Engineer: The target is a bacterial RidA family protein. Its site is a helical face with flanking loops, met by the strands of an 87-residue minibinder.

Target sequence: MSQKQLIFSNTTWEKKYAYARAVKIGNLVEVAGTTAVNDEGQIVGENDPYAQSIFIFQKIEKALREAGASLKDVIRTRVYITQAAFEEAAGKAHGETFADIFPASSMLVIQALINPKLLVEIEATAVITQA

Starting binder: DREIRRRIRERLREAARERGFNYAIYGIFESRDRRGRRIYWAFVILRDPRTGEGRANAVIRIIPDDEGEFELQLAGLSPLNRRRLRR

The two are predicted to dock like this:
């Protein structure tokens, strides 16, 4: 029987709203929606959707590593941007990150994120296929 | 790990001074390139050394070379529009 493993980033919000940074069951890893906020609560990449996207992918990579996975295991991404004009920047960051990996992907323009200085949010699904 | 991060900070400080800026580091991450070799990402705000005002976001890819030094690649640079907020 596969056990559910929870990965936390030690925020009060995770306990308050009952969610994890990532969840692993068997070889499946789901990474929660991730934004460009550092451990000090500061927004990284103000007015810069490319910088925010790259920072987000580094946070996702760290969560995957804690789950025993890597970016190479990612099969699905969903990218939420707050303006259509951010497509090129977020897309560039995604292309650079997933070169030779090619996850299935969606990019959607949404009305807003909780903090208006956050321009991008990304979630990812990984399946570990290596022994 | 602490030693490598310290050396990266020193290298970033040197690079900022060469360009006439001070800097603030908002994050340093270990990562892997396409061949699985260890690299790092740094997220930096470049500040005016006279006023301390943030001038730009910089995203820097940091590649250890075979001689134990670091090659810095500027992956992104964008201005901060702080003066618009005062008008």
């Amino acid at each position: 029987m596969s056990q559910k493993q929870l990965i936390f980033s030690n925020t009060t919000w995770e306990k308050k709203y009952a969610y994890a940074r990532a969840v692993k069951i068997g070889n499946l890893v789901e990474v929660a929606g991730t934004t460009a906020v550092n451990d000090e609560g500061q927004i990284v990449g103000e007015n810069d959707p490319y910088a925010q996207s790259i920072f987000i992918f580094q946070k996702i990579e760290k969560a995957l590593r804690e789950a025993g996975a890597s970016l190479k295991d990612v099969i699905r991404t969903r990218v939420y941007i707050t303006q259509a004009a951010f497509e090129e920047a977020a897309g560039k960051a995604h292309g650079e990150t997933f070169a030779d990996i090619f996850p299935a992907s969606s990019m959607l323009v949404i009305q807003a994120l909780i903090n208006p200085k956050l321009l991008v949010e990304i979630e990812a699904t990984a399946v570990i296929t290596q022994a | 790990d602490r030693e490598i991060r310290r050396r990266i900070r020193e290298r970033l400080r040197e690079a900022a001074r060469e360009r006439g800026f001070n800097y603030a580091i908002y994050g340093i991450f270990e990562s892997r390139d396409r061949r699985g070799r260890r690299i790092y990402w740094a997220f930096v705000i470049l500040r005016d050394p006279r006023t301390g005002e943030g001038r730009a976001n910089a995203v820097i890819r940091i590649i250890p070379d075979d001689e134990g030094e670091f090659e810095l690649q500027l992956a992104g640079l964008s201005p901060l529009n702080r003066r618009r907020l005062r008008r």

Analyst: All the structures and outcomes in this ranked series of mutants are computed, and none is measured.

Engineer: Binder Tyr26, on the first strand, rests against target Gln42 and Val44, and its backbone hydrogen-bonds to Asn38. Quick check on tyrosine 26 to methionine: gain, loss, or wash?

Analyst: A predicted gain, so this becomes the working design. Met26 keeps the same contacts, which leaves the reason open. A flexible chain may settle against this target loop more easily than a ring.

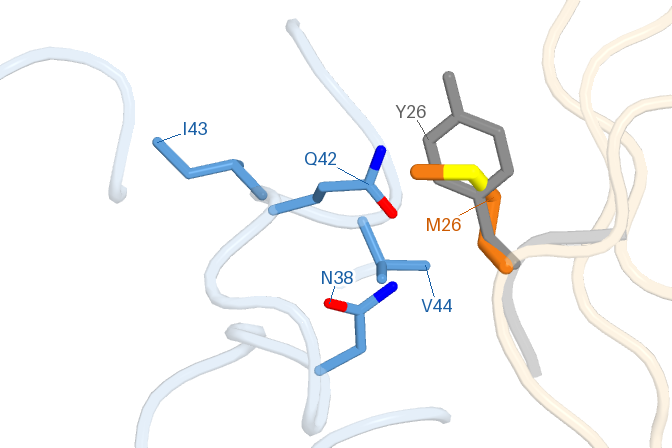
Tyrosine 26 to methionine, with the old side chain gray, the new one orange, and target Asn38, Gln42, Ile43 and Val44 blue. In every panel, a dashed line is a polar contact in that particular model; some don't hold up in repeat predictions, and the text doesn't count them.

Engineer: Besides Met26 on that loop, binder Glu30 grazes target Gln58, Glu61 and Arg65, and binder Ser78 hydrogen-bonds to target Asp48. Are methionine 26 to tyrosine, glutamate 30 to leucine and serine 78 to aspartate together likely to hurt?

Analyst: Yes, predicted binding falls sharply, and the binder sits differently. Tyr26 meets target Asn38 and Phe55, while Leu30 has no lasting contact. Asp78 hydrogen-bonds to the backbone of target Gly45 and Glu46, close to the latter's negative charge. Repulsion may contribute, but no single change can be blamed.

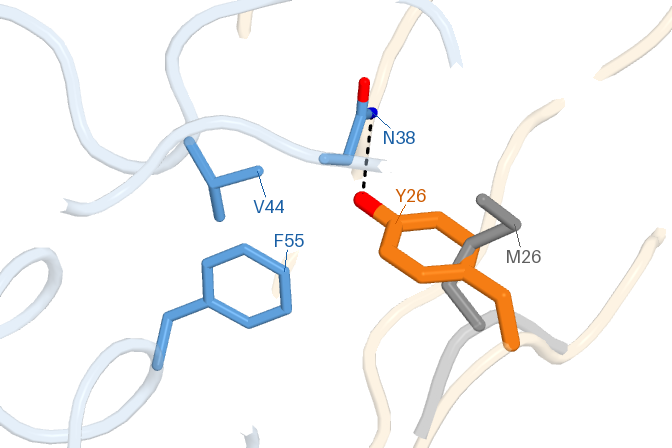
Methionine 26 to tyrosine near target Asn38, Val44 and Phe55, with the old binder laid onto the new pose.

Engineer: Binder Ser31, on the first strand, hydrogen-bonds to target Glu61. If serine 31 to aspartate were the only difference, would binding stay the same?

Analyst: No, it is predicted to decrease. Asp31 bonds to target Gln58 instead and puts a negative charge beside Glu61, which probably repels it.

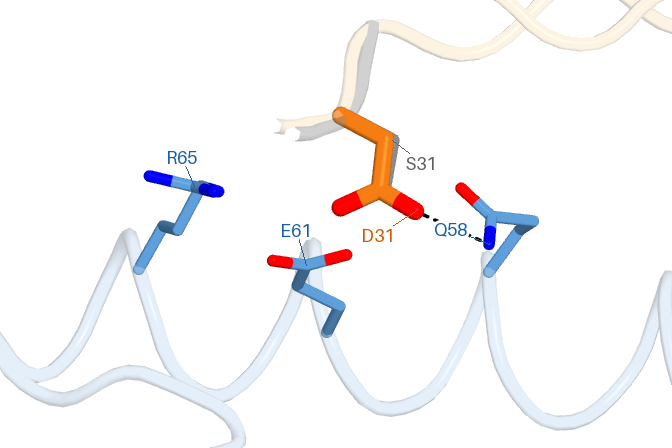
Serine 31 to aspartate, with target Gln58, Glu61 and Arg65.

Engineer: On the same strand, Phe29 lies against Phe55, Gln58 and Lys59 of the target helix. Might phenylalanine 29 to isoleucine bind more poorly?

Analyst: Yes, poorer binding is expected. Ile29 reaches the same residues, but binder Ser31 trades target Glu61 for Gln58, and binder Arg32 nears the like-charged target Arg65. A branched chain probably covers this patch less well than a flat ring.

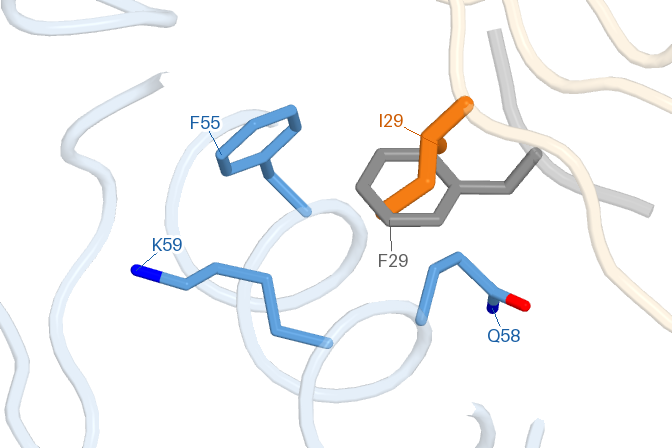
Phenylalanine 29 to isoleucine, with target Phe55, Gln58 and Lys59.

Engineer: At that same helix contact, phenylalanine 29 to valine: gain, loss, or wash?

Analyst: A large predicted loss. Val29 touches target Phe55 and Gln58 but misses Lys59, and the binder loses its hydrogen bonds to target Glu61 and Asp48. The still smaller side chain likely leaves more of the patch uncovered.

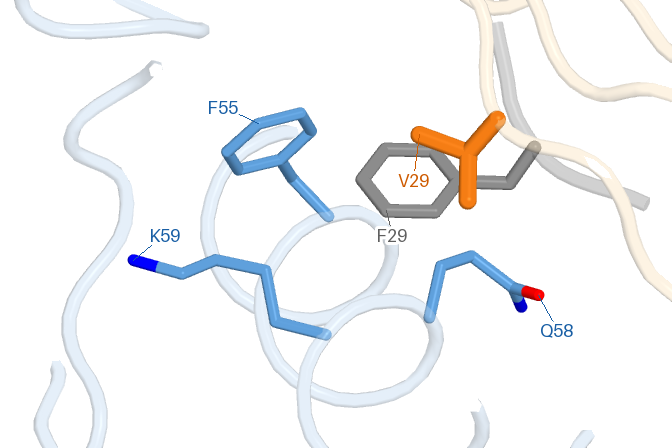
Phenylalanine 29 to valine, with target Phe55, Gln58 and Lys59.

Engineer: Binder Phe29 covers that patch, while Ser31 and Ser78 bond to target Glu61 and Asp48 respectively. Is combining phenylalanine 29 to glycine, serine 31 to leucine and serine 78 to asparagine likely to hurt?

Analyst: Yes, severely, by prediction. The binder cannot be placed reliably, so its contacts are unknown. Losing the ring is a plausible cause, though the serine changes may matter too.

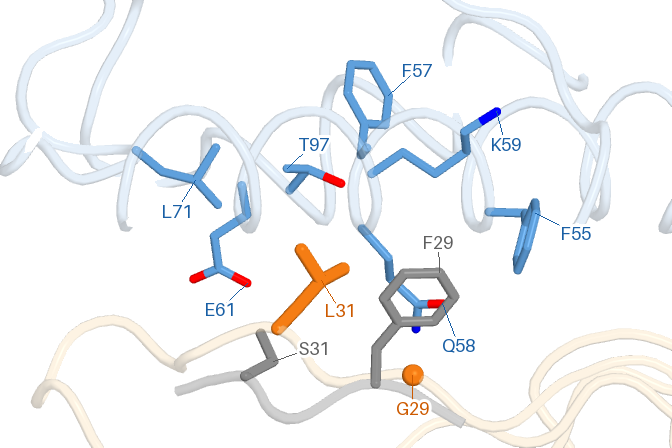
Serine 31 to leucine and phenylalanine 29 to glycine, with target residues including Phe55, Gln58, Lys59 and Glu61.

Engineer: Binder Ser31 bonds to target Glu61, which binder Arg32 only brushes, and Trp41 on the second strand leans on target Ile54 and Gln58. With serine 31 to leucine, arginine 32 to tyrosine and tryptophan 41 to leucine, would binding hold steady?

Analyst: No, it is expected to drop. Leu31 only skims target Gln58 and Glu61, Tyr32 finds no stable partner, and Leu41 keeps target Gln58 but loses Ile54. The missing hydrogen bond and the smaller nonpolar surface could each contribute.

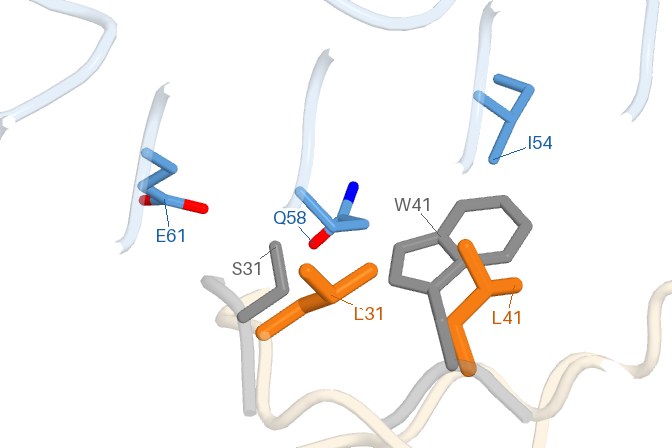
Tryptophan 41 to leucine and serine 31 to leucine, with target Ile54, Gln58 and Glu61.

Engineer: Binder Asn57, on the third strand, sits against target Gly45 and hydrogen-bonds to the backbone of Glu46. Might asparagine 57 to tyrosine weaken binding?

Analyst: Yes, far poorer binding is expected, and no dependable arrangement of the complex emerges. A bulky ring probably cannot fit where a small amide meets the target's backbone.

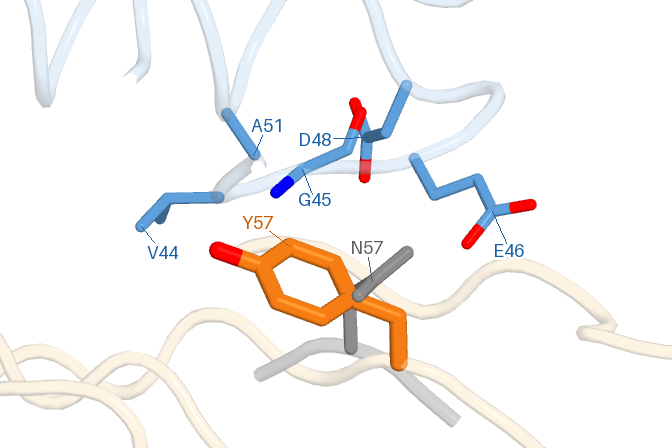
Asparagine 57 to tyrosine, with target Val44, Gly45, Glu46, Asp48 and Ala51.

Engineer: Binder Tyr23, on the first strand, has no persistent contact with the target. Tyrosine 23 to valine: gain, loss, or wash?

Analyst: A predicted gain, and Val23 joins Met26 in the working design. It also stays clear of the target, so contacts don't explain this. Valine favors strands and may steady the binder's sheet.

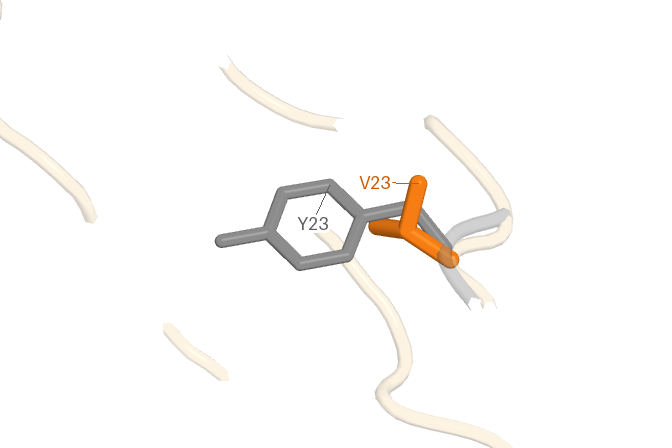
Tyrosine 23 to valine, with no target residue close enough to draw.

Engineer: Binder Phe29 lies on the target helix, Arg32 brushes target Glu61, and Asn57 holds the target loop at Gly45 and Glu46. Are phenylalanine 29 to leucine, arginine 32 to leucine and asparagine 57 to leucine likely to hurt together?

Analyst: Yes, the prediction is far worse, with no trustworthy placement of the binder. Leucine supplies neither an aromatic face nor a hydrogen-bonding amide, which may be why, but the changes cannot be separated.

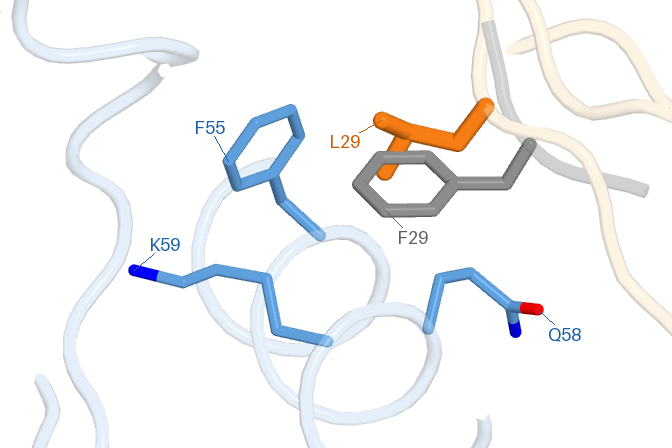
Phenylalanine 29 to leucine, with target Phe55, Gln58 and Lys59.

Engineer: Arg34, in a binder loop, forms a salt bridge with target Asp100. If arginine 34 to histidine were the only difference, would binding remain the same?

Analyst: Yes, predicted binding is about the same, and the working design keeps Arg34. His34 makes no lasting contact, suggesting that the bridge adds little, as is common for charge pairs exposed to water.

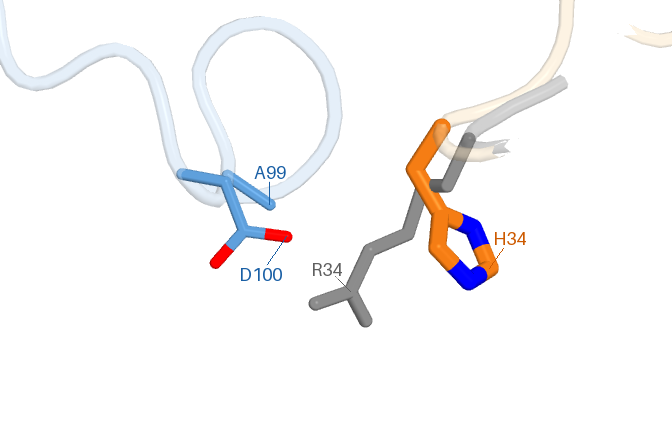
Arginine 34 to histidine, with target Ala99 and Asp100.

Engineer: Binder Gly27, on the first strand, just reaches target Phe55. Might glycine 27 to aspartate bind more poorly?

Analyst: Yes, weaker binding is expected. Asp27 presses against Phe55, and binder Ser78 loses its bond to target Asp48, although Ser31 gains one to target Gln58. Holding a carboxylate against a nonpolar ring probably costs it favorable contact with water.

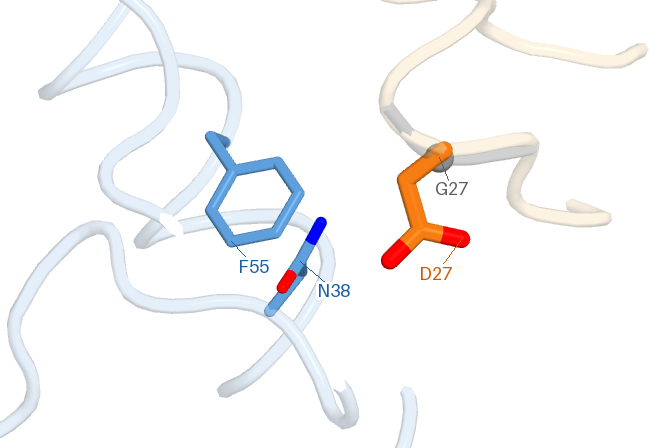
Glycine 27 to aspartate, with target Asn38 and Phe55.

Engineer: Binder Met26 lies along target Gln42 and Val44, its backbone bonded to Asn38. Methionine 26 to leucine: gain, loss, or wash?

Analyst: A predicted loss. Leu26 keeps the backbone bond and Val44 but no longer reaches Gln42. Its shorter, branched shape may follow the loop less well.

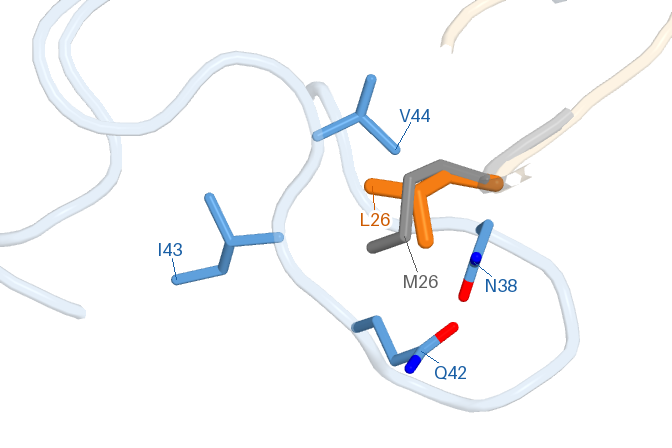
Methionine 26 to leucine, with target Asn38, Gln42, Ile43 and Val44.

Engineer: Binder Asn22, on the first strand, has no regular partner on the target. Is asparagine 22 to aspartate likely to hurt?

Analyst: No, the modelled interaction stays about the same, and the change is not carried forward. Asp22 has no partner either, so its charge is probably too distant to matter.

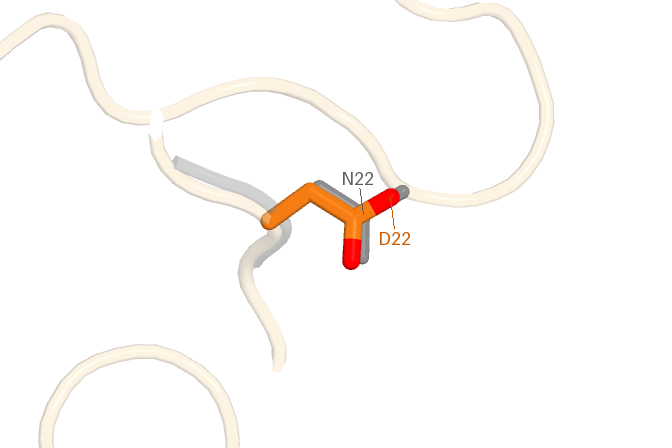
Asparagine 22 to aspartate, with no target residue near enough to show.

Engineer: Back at binder Met26, against target Gln42 and Val44, would binding stay the same with methionine 26 to glutamine alone?

Analyst: Yes, roughly, by prediction, and Met26 stays. Gln26 keeps target Asn38 and Val44 and loses Gln42, just as leucine does, so that lost contact cannot by itself explain leucine's result. The position seems to prefer a long, slender, flexible chain, polar or not.

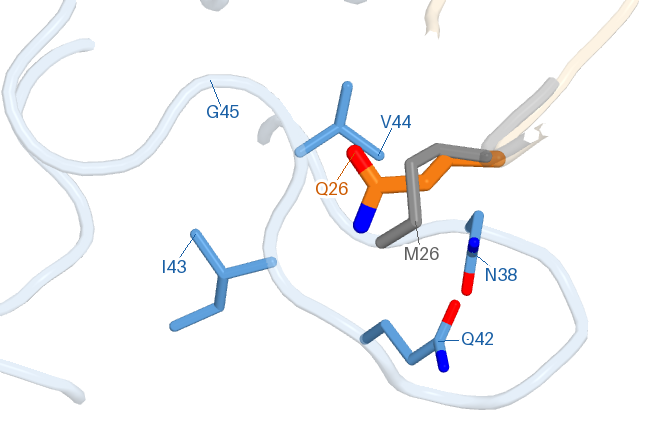
Methionine 26 to glutamine, with target Asn38, Gln42, Ile43, Val44 and Gly45.

Engineer: Binder Arg32, on the first strand, has only glancing contact with target Glu61. Might arginine 32 to aspartate bind more poorly?

Analyst: No, similar binding is expected, and the working design retains Arg32. Asp32 forms a salt bridge with target Arg65 but sits near the negative Glu61, so attraction and repulsion may cancel.

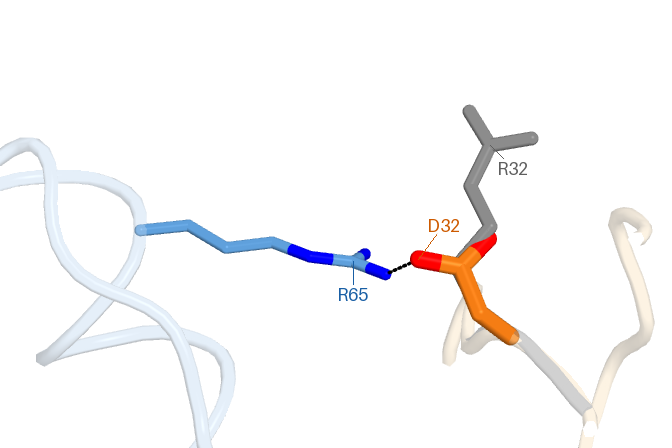
Arginine 32 to aspartate, with target Arg65.

Engineer: Binder Ala24, on the first strand, makes no consistent contact. On the fourth, Ala75 grazes target Tyr50 and Lys92, and binder Gly76 skims that same tyrosine. Alanine 24 to glutamine, alanine 75 to lysine and glycine 76 to serine: gain, loss, or wash?

Analyst: A predicted gain, and all three enter the working design. Ser76 hydrogen-bonds to target Asp48 and nestles against Tyr50. Gln24 only brushes target Gln42, and Lys75 lightly touches target Tyr50 and Glu96. The serine's hydroxyl plausibly suits the acidic Asp48, but no mutant isolates it, so the credit belongs to the set.

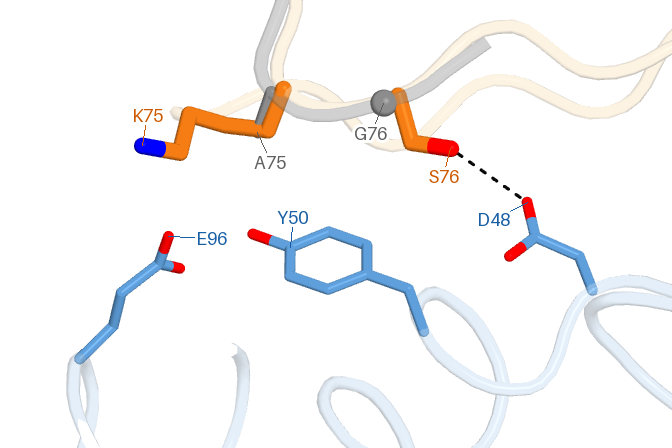
Glycine 76 to serine and alanine 75 to lysine, with target Asp48, Tyr50 and Glu96.

Engineer: Which design ranks best overall?

Analyst: That one. It carries tyrosine 23 to valine, alanine 24 to glutamine, tyrosine 26 to methionine, alanine 75 to lysine and glycine 76 to serine. Its predicted binding is far better than the starting binder's, and its interface is modelled with confidence.

Final binder: DREIRRRIRERLREAARERGFNVQIMGIFESRDRRGRRIYWAFVILRDPRTGEGRANAVIRIIPDDEGEFELQLKSLSPLNRRRLRR

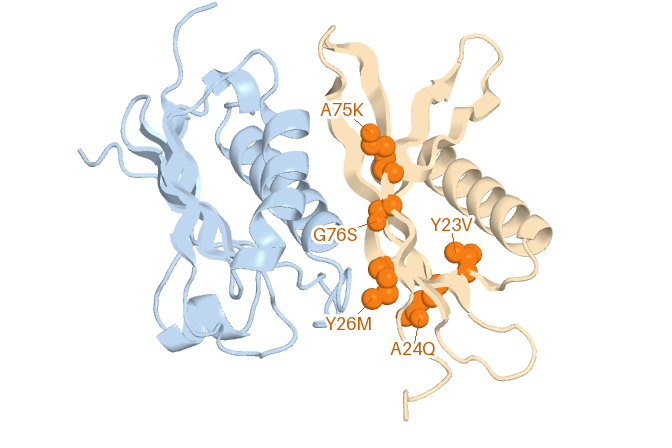
The whole final complex, with the target pale blue, the binder pale orange, and side chains that differ from the start as orange spheres.

Engineer: What does this target want from a binder?

Analyst: The predictions favor an aromatic center, with binder Phe29, Trp41 and Phe43 covering the target helix around Ile54, Phe55 and Gln58. The case is strongest for Phe29, since Trp41 is changed only in combination and Phe43 never.

Around that center they favor small, neutral hydrogen-bonding side chains on the binder: Ser31 for target Glu61, Asn57 for the backbone of target Glu46, and probably Ser76 and Ser78 for target Asp48. Binder position 26 suits a long, flexible chain such as methionine or glutamine, and valine is preferred to tyrosine at 23, away from the interface. Positions 22, 32 and 34 tolerate the single changes tried.

The predictions disfavor smaller aliphatic side chains at binder position 29, a bulky ring at 57, tyrosine or leucine at 26, and aspartate at 27 or 31, where its charge meets the target's nonpolar Phe55 or acidic Glu61.